# Shaping an antibody against a plasmid stabilization protein

How does an antibody grip a surface where acidic side chains, which prefer water, lie beside greasy ones, which prefer burial? This site on a plasmid stabilization system protein from Pseudomonadota poses that problem. All structures and binding effects here are computed estimates, not measurements.

Target: MPQVKISPRARTDLIRLYTFLAEKDERVAIKAIDTIEAAFIPLTHLPMIGRVVEESLRELAIDFGRSGYFALYDFDQDIDTVVILAIRHQRENDYK

Starting antibody Fv: VH: EVQLVESGGGLVQPGGSLRLSCAASGFTLSKYKMVWVRQAPGKGLEWVAFIWQGVDVAYYADTMKGRFTISRDNSKNTLYLQMNSLRAEDTAVYYCTRRGNKNSTDGVWGQGTLVTVSS VL: DIQMTQSPSSLSASVGDRVTITCSASSSVNYVYWYQQKPGKSPKPWIYRTSNLDSGVPSRFSGSGSGTDFTLTISSLQPEDFATYYCQHIYWDSSTFGQGTKVEIK

The two are predicted to dock like this:
Amino acid sequence: MPQVKISPRARTDLIRLYTFLAEKDERVAIKAIDTIEAAFIPLTHLPMIGRVVEESLRELAIDFGRSGYFALYDFDQDIDTVVILAIRHQRENDYK
Amino acid sequence: EVQLVESGGGLVQPGGSLRLSCAASGFTLSKYKMVWVRQAPGKGLEWVAFIWQGVDVAYYADTMKGRFTISRDNSKNTLYLQMNSLRAEDTAVYYCTRRGNKNSTDGVWGQGTLVTVSS
Amino acid sequence: DIQMTQSPSSLSASVGDRVTITCSASSSVNYVYWYQQKPGKSPKPWIYRTSNLDSGVPSRFSGSGSGTDFTLTISSLQPEDFATYYCQHIYWDSSTFGQGTKVEIK
Repeated sequence: MPQVKISPRARTDLIRLYTFLAEKDERVAIKAIDTIEAAFIPLTHLPMIGRVVEESLRELAIDFGRSGYFALYDFDQDIDTVVILAIRHQRENDYK
Repeated sequence: EVQLVESGGGLVQPGGSLRLSCAASGFTLSKYKMVWVRQAPGKGLEWVAFIWQGVDVAYYADTMKGRFTISRDNSKNTLYLQMNSLRAEDTAVYYCTRRGNKNSTDGVWGQGTLVTVSS
Repeated sequence: DIQMTQSPSSLSASVGDRVTITCSASSSVNYVYWYQQKPGKSPKPWIYRTSNLDSGVPSRFSGSGSGTDFTLTISSLQPEDFATYYCQHIYWDSSTFGQGTKVEIK
């Protein structure tokens, strides 16, 4: 059963996404982060559910209310590990 | 033909900086995990740094302590290692490698470039 | 970090001998990778995922093991097998090489 690891870049993204929402409503920000992290749990047994973006990279769509997030990840089969590489809001142009 | 060619090695004083380059040909560098490995004279192999394919996510051996930065320029198909605050123990041949995948023969190594850190 | 310890550090053997090199990990790992390096040359990928020979590797080489203990075996040593052999573990955010085993022909 694959392990899921969150990269330092993805942790920074989570902080950025939290901070943007918390300026208006901290309860919404907490719910958004909880929703994003909960979306990673299925990857522990269905690591291939994200759409292929390029080569081995995959993108997980995460619904949140009327909007959503994308998580870029790689399933490294050599080490049976999913690594979350970056996270963005659906309205962001690209992963930062 | 798939090739990796390192350059930028040389003599540098302790505390100095140096940027190594690794030119890739025969494949698109950003589609592979890329690695720097070093070998001190007469010693074994030591993993240095690693960058993910398609994204600027990088990891470093603890002994580099934030002194080294791996990066790439996709327009030049070139991998870099920026080395700062160099020490005598950083003296080594530095290899650029393409990480092999489960299909075996994807692994590729360059010829290496020598870095000598000495007063 | 996982430590990879190779044994022996060096060995000397005759042509035709069976040679075994071990690689021990400080904690359980899924796979080990082996490399051959001749003096003055870059390392060459040799065995991937513990037991699979890389392209062009002679069939006298084999790899095996699981958990913490892994081996590279040469069933009948040849003069061209003079080299240093390294094992490697790959993890999601790091990697570690063994210190190497130098094989010399008597």

H: and L: mark the binder's heavy and light chains, numbered sequentially; unprefixed residues are the target's. Each design changes the best design so far and is compared with it. Only improvements are carried forward.

## Design 1

Q: How does the variant with V to Q at position H:55 bind?

A: More weakly, by prediction. In CDR-H2, H:V55 rests against L72 and L85. Glutamine keeps L72 and hydrogen-bonds to R9 but loses L85, suggesting that the bond cannot repay the lost nonpolar packing.

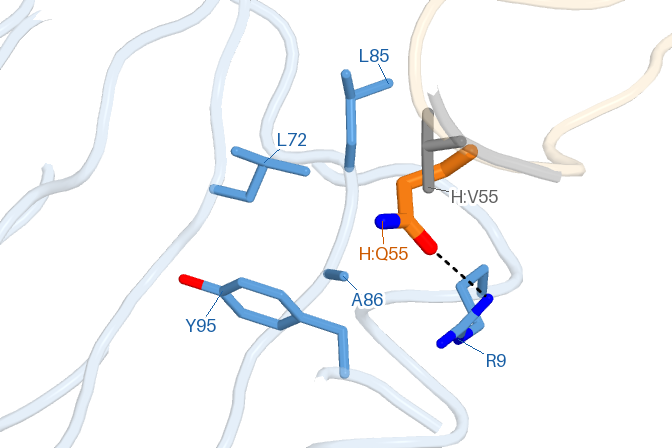
V to Q at H:55 near R9, L72 and L85, with the old side chain gray, the new orange and target residues blue. These views use one predicted model apiece and draw its polar contacts as dashes; some don't hold up in repeat predictions, and the text doesn't count them.

## Design 2

Q: Does G to P at position H:54 make a stronger or weaker binder?

A: Neither; predicted binding is comparable. Proline packs against L57, which this CDR-H2 glycine only grazes. Contacts shift elsewhere, including the loss of the bond from H:Q53 to S56, so gains and losses may cancel.

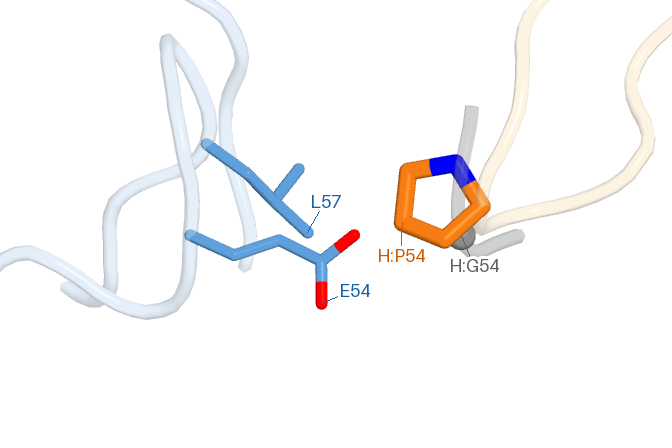
G to P at H:54, with E54 and L57.

## Design 3

Q: What is the expected affinity change for G to S at position H:100?

A: None to speak of. This CDR-H3 glycine just brushes D78, and serine finds no lasting partner for its hydroxyl.

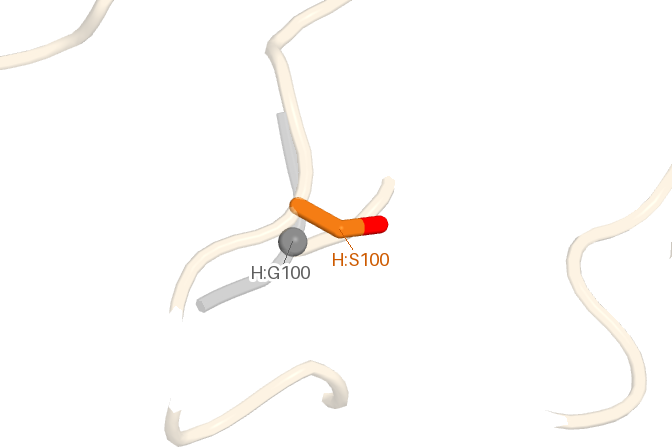
G to S at H:100, with no target residue near enough to draw.

## Design 4

Q: Is binding better after N to Y at position H:101?

A: Not better; it is predicted to be unchanged. The CDR-H3 asparagine has no stable contact, whereas tyrosine lies against E55 and S56 and hydrogen-bonds to the E55 backbone. Why this brings no benefit is unclear.

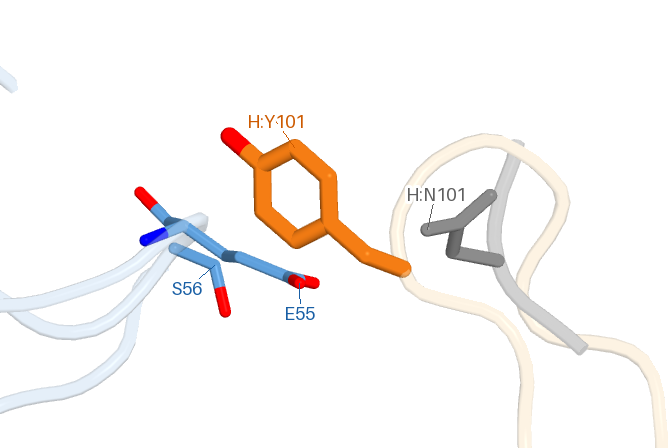
N to Y at H:101 near E55 and S56, with the old binder laid onto the new pose.

## Design 5

Q: Does Y to H at position L:31 weaken or strengthen the grip?

A: Neither; the modelled grip is essentially unchanged. In CDR-L1, tyrosine leans on D78, while the smaller histidine hardly reaches it. That packing seems dispensable.

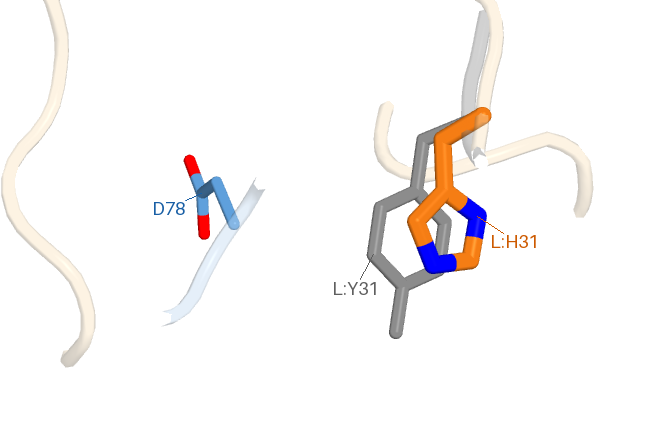
Y to H at L:31, with D78.

## Design 6

Q: How does the variant with V to E at position H:55 bind?

A: It is predicted to bind more weakly. Glutamate keeps L72 and forms a salt bridge with R9, but L85 is lost, as is the bond from H:W52 to D74. As with glutamine, a polar tip seems a poor trade beside these leucines.

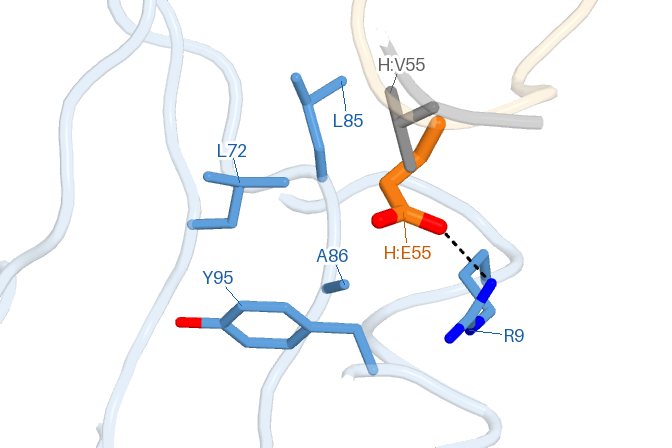
V to E at H:55, with R9, L72 and L85.

## Design 7

Q: Would you call the result of D to G at position H:56 stronger or weaker?

A: Neither, in the prediction. The CDR-H2 aspartate only skims R9, and glycine makes no steady contact. With no salt bridge to break, little appears to be at stake.

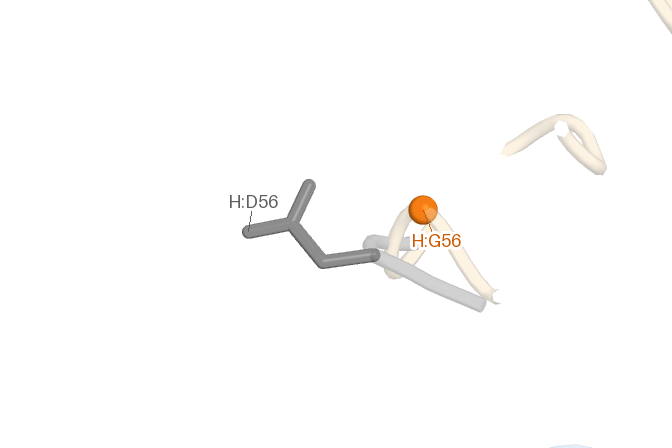
D to G at H:56, with no target residue close enough to show.

## Design 8

Q: What affinity change is expected from Y to K at position L:31?

A: Essentially none. Lysine could in principle pair with D78, but it gives up tyrosine's packing and scarcely meets the acid. A nearby opposite charge does not guarantee a salt bridge.

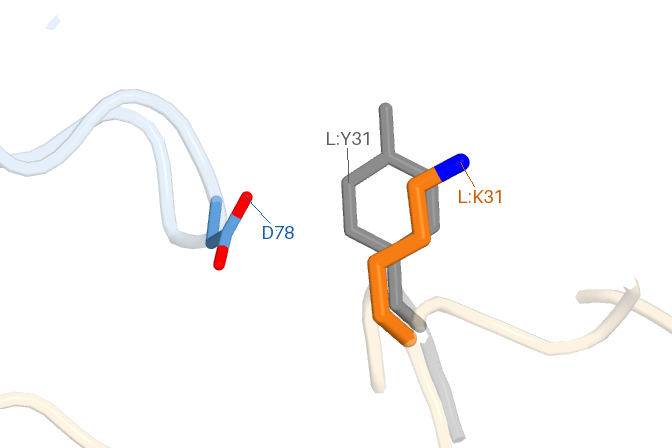
Y to K at L:31, with D78.

## Design 9

Q: Is binding better after V to P at position H:55, or not?

A: No, computed binding holds level. Like valine, proline is compact and nonpolar and touches both L72 and L85. This supports the idea that glutamine and glutamate suffer by abandoning L85.

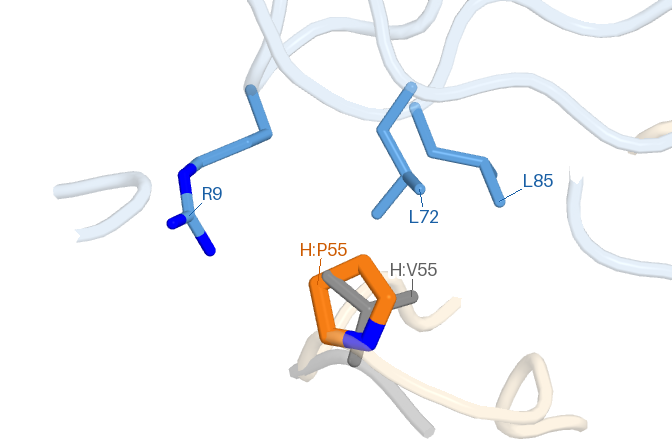
V to P at H:55, with R9, L72 and L85.

## Design 10

Q: Does G to D at position H:54 loosen or tighten the grip?

A: Neither, by prediction. Going beyond glycine's slight touch on L57, aspartate packs against E54 and L57 and hydrogen-bonds to S56. However, H:V55 loses L72, and placing an acid beside E54 may offset the gains.

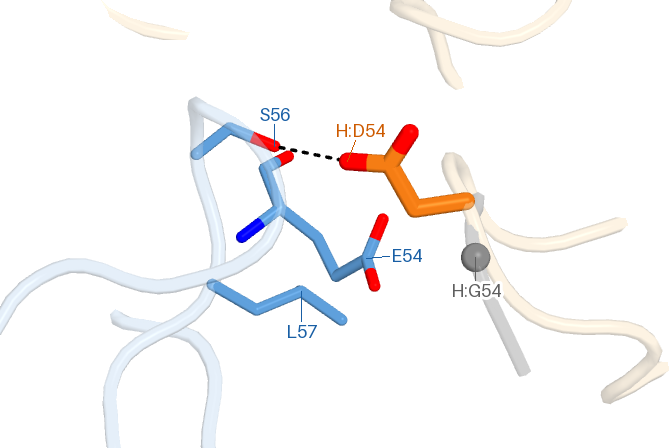
G to D at H:54, with E54, S56 and L57.

## Design 11

Q: How does the variant with N to H at position H:101 bind?

A: More tightly in the prediction, so the change is kept. Asparagine has no steady partner, and histidine merely grazes D78. Elsewhere, H:S30 and H:Q53 engage E55 and H:V55 reaches L57, while H:Q53 loses its bond to S56. The benefit may be indirect, since histidine's own contact explains little.

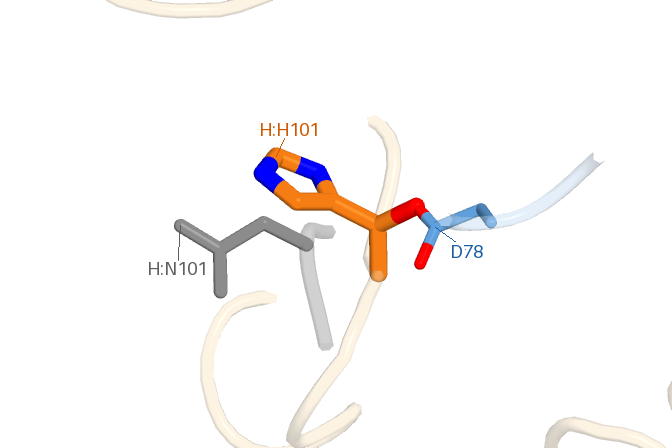
N to H at H:101, with D78.

## Design 12

Q: Does K to S at position H:102 give a stronger or weaker binder?

A: Neither; the two are predicted to be comparable. This CDR-H3 lysine bonds to D78 through the backbone. Serine instead hydrogen-bonds to Q77 and packs against Q77 and D78, so the positive charge seems unnecessary.

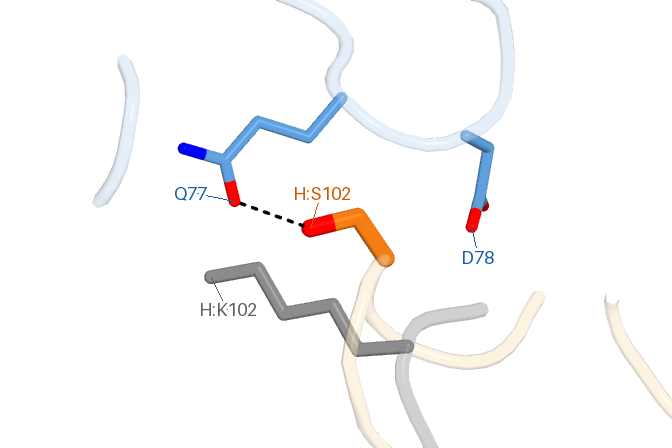
K to S at H:102, with Q77 and D78.

## Design 13

Q: What is the expected affinity change for W to Y at position H:52?

A: An increase, and the change is carried forward. In CDR-H2, tyrosine covers D74, V83 and L85 as tryptophan does, though without the hydrogen bond to D74. H:Q53 regains its bond to S56 and H:H101 settles against E55, while some other contacts fade. The smaller ring may let its neighbors seat better.

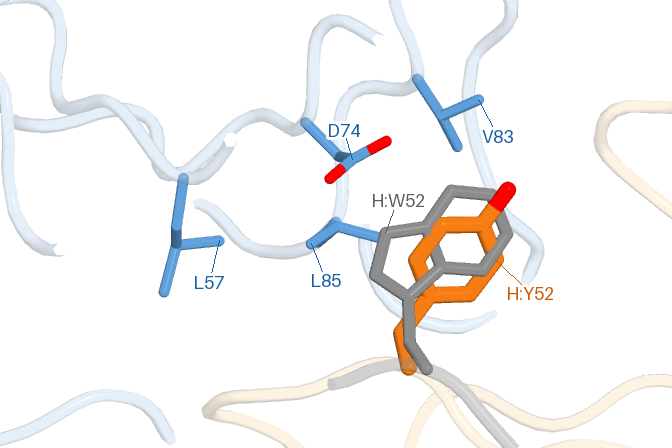
W to Y at H:52, with L57, D74, V83 and L85.

## Design 14

Q: Is binding better after W to S at position L:92?

A: Not better; modelled binding stays about the same. This CDR-L3 tryptophan spans K5, T81 and V83, whereas serine keeps only T81. At D76, a hydrogen bond from H:S104 replaces the salt bridge from H:R99. The contacts do not explain why so large a ring can be spared.

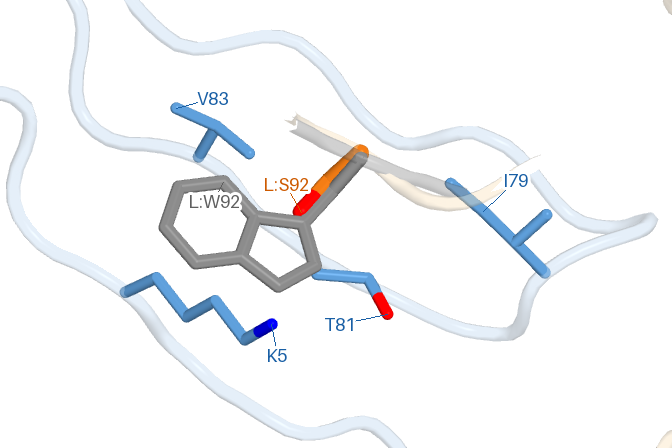
W to S at L:92, with K5, I79, T81 and V83.

## Design 15

Q: Does Q to R at position H:53 weaken or strengthen the grip?

A: It weakens the predicted grip greatly. In CDR-H2, glutamine hydrogen-bonds to S56 and D74 and packs against L57. Arginine keeps S56 and L57 and forms a salt bridge with D74, so the contacts alone do not explain the drop. Its bulk, or a charge beside H:K33, which already pairs with D74, may be costly.

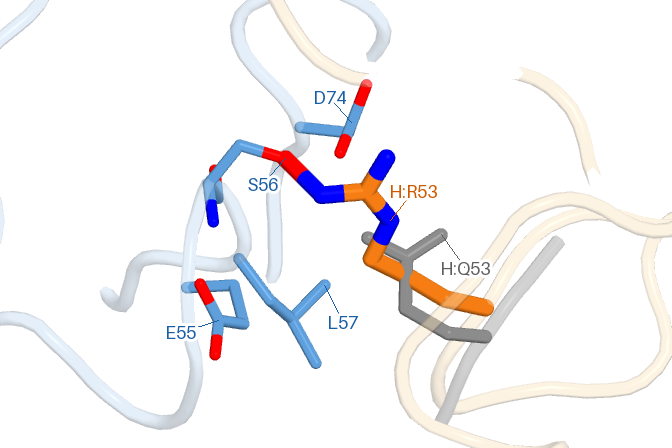
Q to R at H:53, with E55, S56, L57 and D74.

## Design 16

Q: How does the variant with Q to L at position H:53 bind?

A: More weakly, according to the prediction. Leucine packs against L57 and D74 but cannot make glutamine's hydrogen bonds to S56 and D74. Covering an acid without offering it a partner is probably unfavorable.

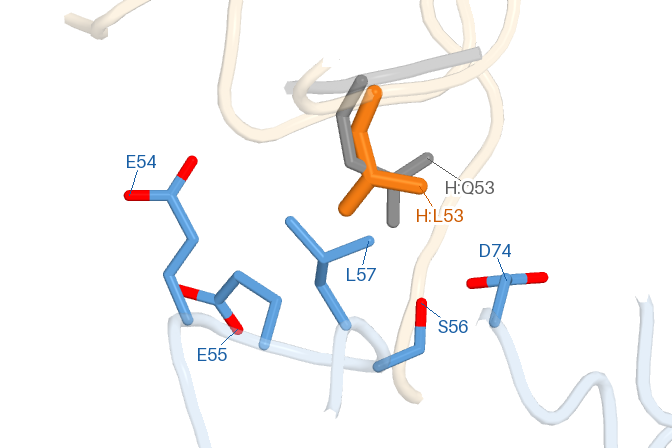
Q to L at H:53, with E54, E55, S56, L57 and D74.

## Design 17

Q: Is the binder stronger or weaker with Q to N at position H:53?

A: Far weaker, as modelled. Asparagine has the same amide on a chain one carbon shorter, and only brushes S56, L57 and D74. H:K31 and H:H101 also lose packing on E54 and E55. Together, the variants suggest that this spot needs both glutamine's reach and its neutral amide.

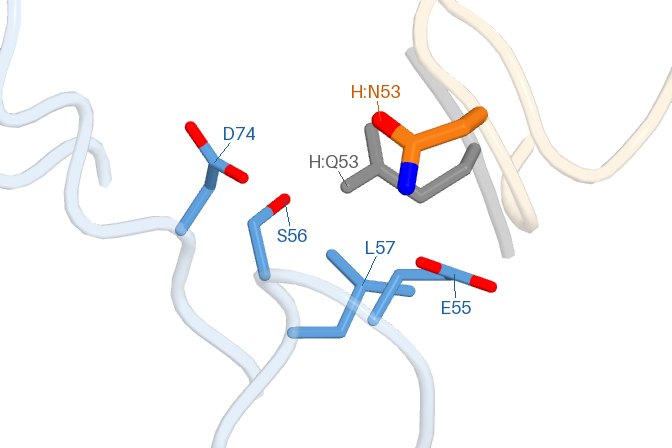
Q to N at H:53, with E55, S56, L57 and D74.

## Design 18

Q: What affinity change is expected from I to Y at position L:90?

A: An increase, so the change stays. In CDR-L3, isoleucine hardly reaches I79. Tyrosine packs against I79 and D76 and hydrogen-bonds to D76, although H:R99 loses its salt bridge there and L:Y91 leaves I79. A ring with a hydroxyl plausibly suits this pairing of a greasy residue and an acid.

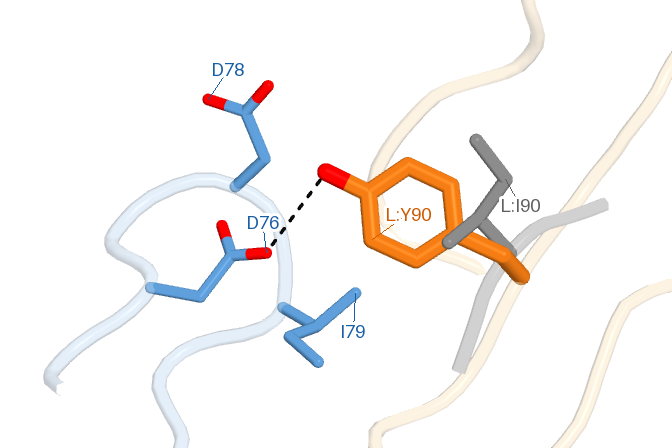
I to Y at L:90, with D76, D78 and I79.

## What this target wants

The best design overall is design 18, which combines H:H101, H:Y52 and L:Y90. It is predicted to bind far better than the start, with a confidently modelled interface.

Final antibody Fv: VH: EVQLVESGGGLVQPGGSLRLSCAASGFTLSKYKMVWVRQAPGKGLEWVAFIYQGVDVAYYADTMKGRFTISRDNSKNTLYLQMNSLRAEDTAVYYCTRRGHKNSTDGVWGQGTLVTVSS VL: DIQMTQSPSSLSASVGDRVTITCSASSSVNYVYWYQQKPGKSPKPWIYRTSNLDSGVPSRFSGSGSGTDFTLTISSLQPEDFATYYCQHYYWDSSTFGQGTKVEIK

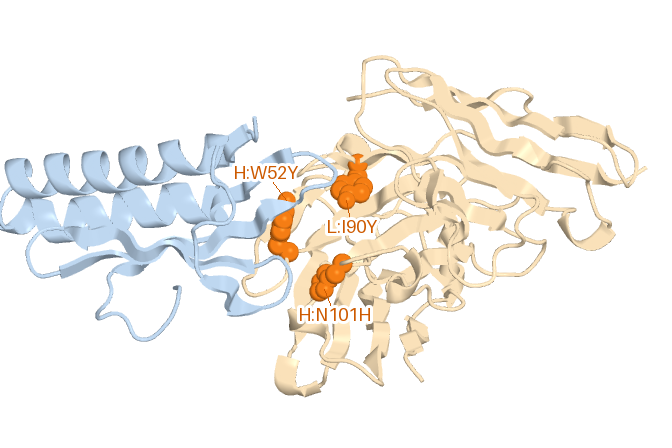
The whole final complex, with the target pale blue, the binder pale orange and side chains that differ from the start as orange spheres.

The predictions favor a closely fitted CDR-H2: tyrosine at H:52 over D74, V83 and L85, glutamine at H:53 bridging S56 and D74, and a compact nonpolar residue at H:55 against L72 and L85. They also favor tyrosine at L:90 beside D76 and I79, and histidine at H:101, which hydrogen-bonds to E55 in the final model.

Salt bridges join H:K31 to E54, H:K33 to D74 and L:R49 to D78, though these positions are never varied. H:54, H:56, H:100, H:102, L:31 and L:92 tolerate the replacements tried.

The predictions argue against longer polar side chains at H:55 and against shorter, greasy or positively charged replacements at H:53. Although the site is acidic, they favor well-fitted neutral side chains over added charge.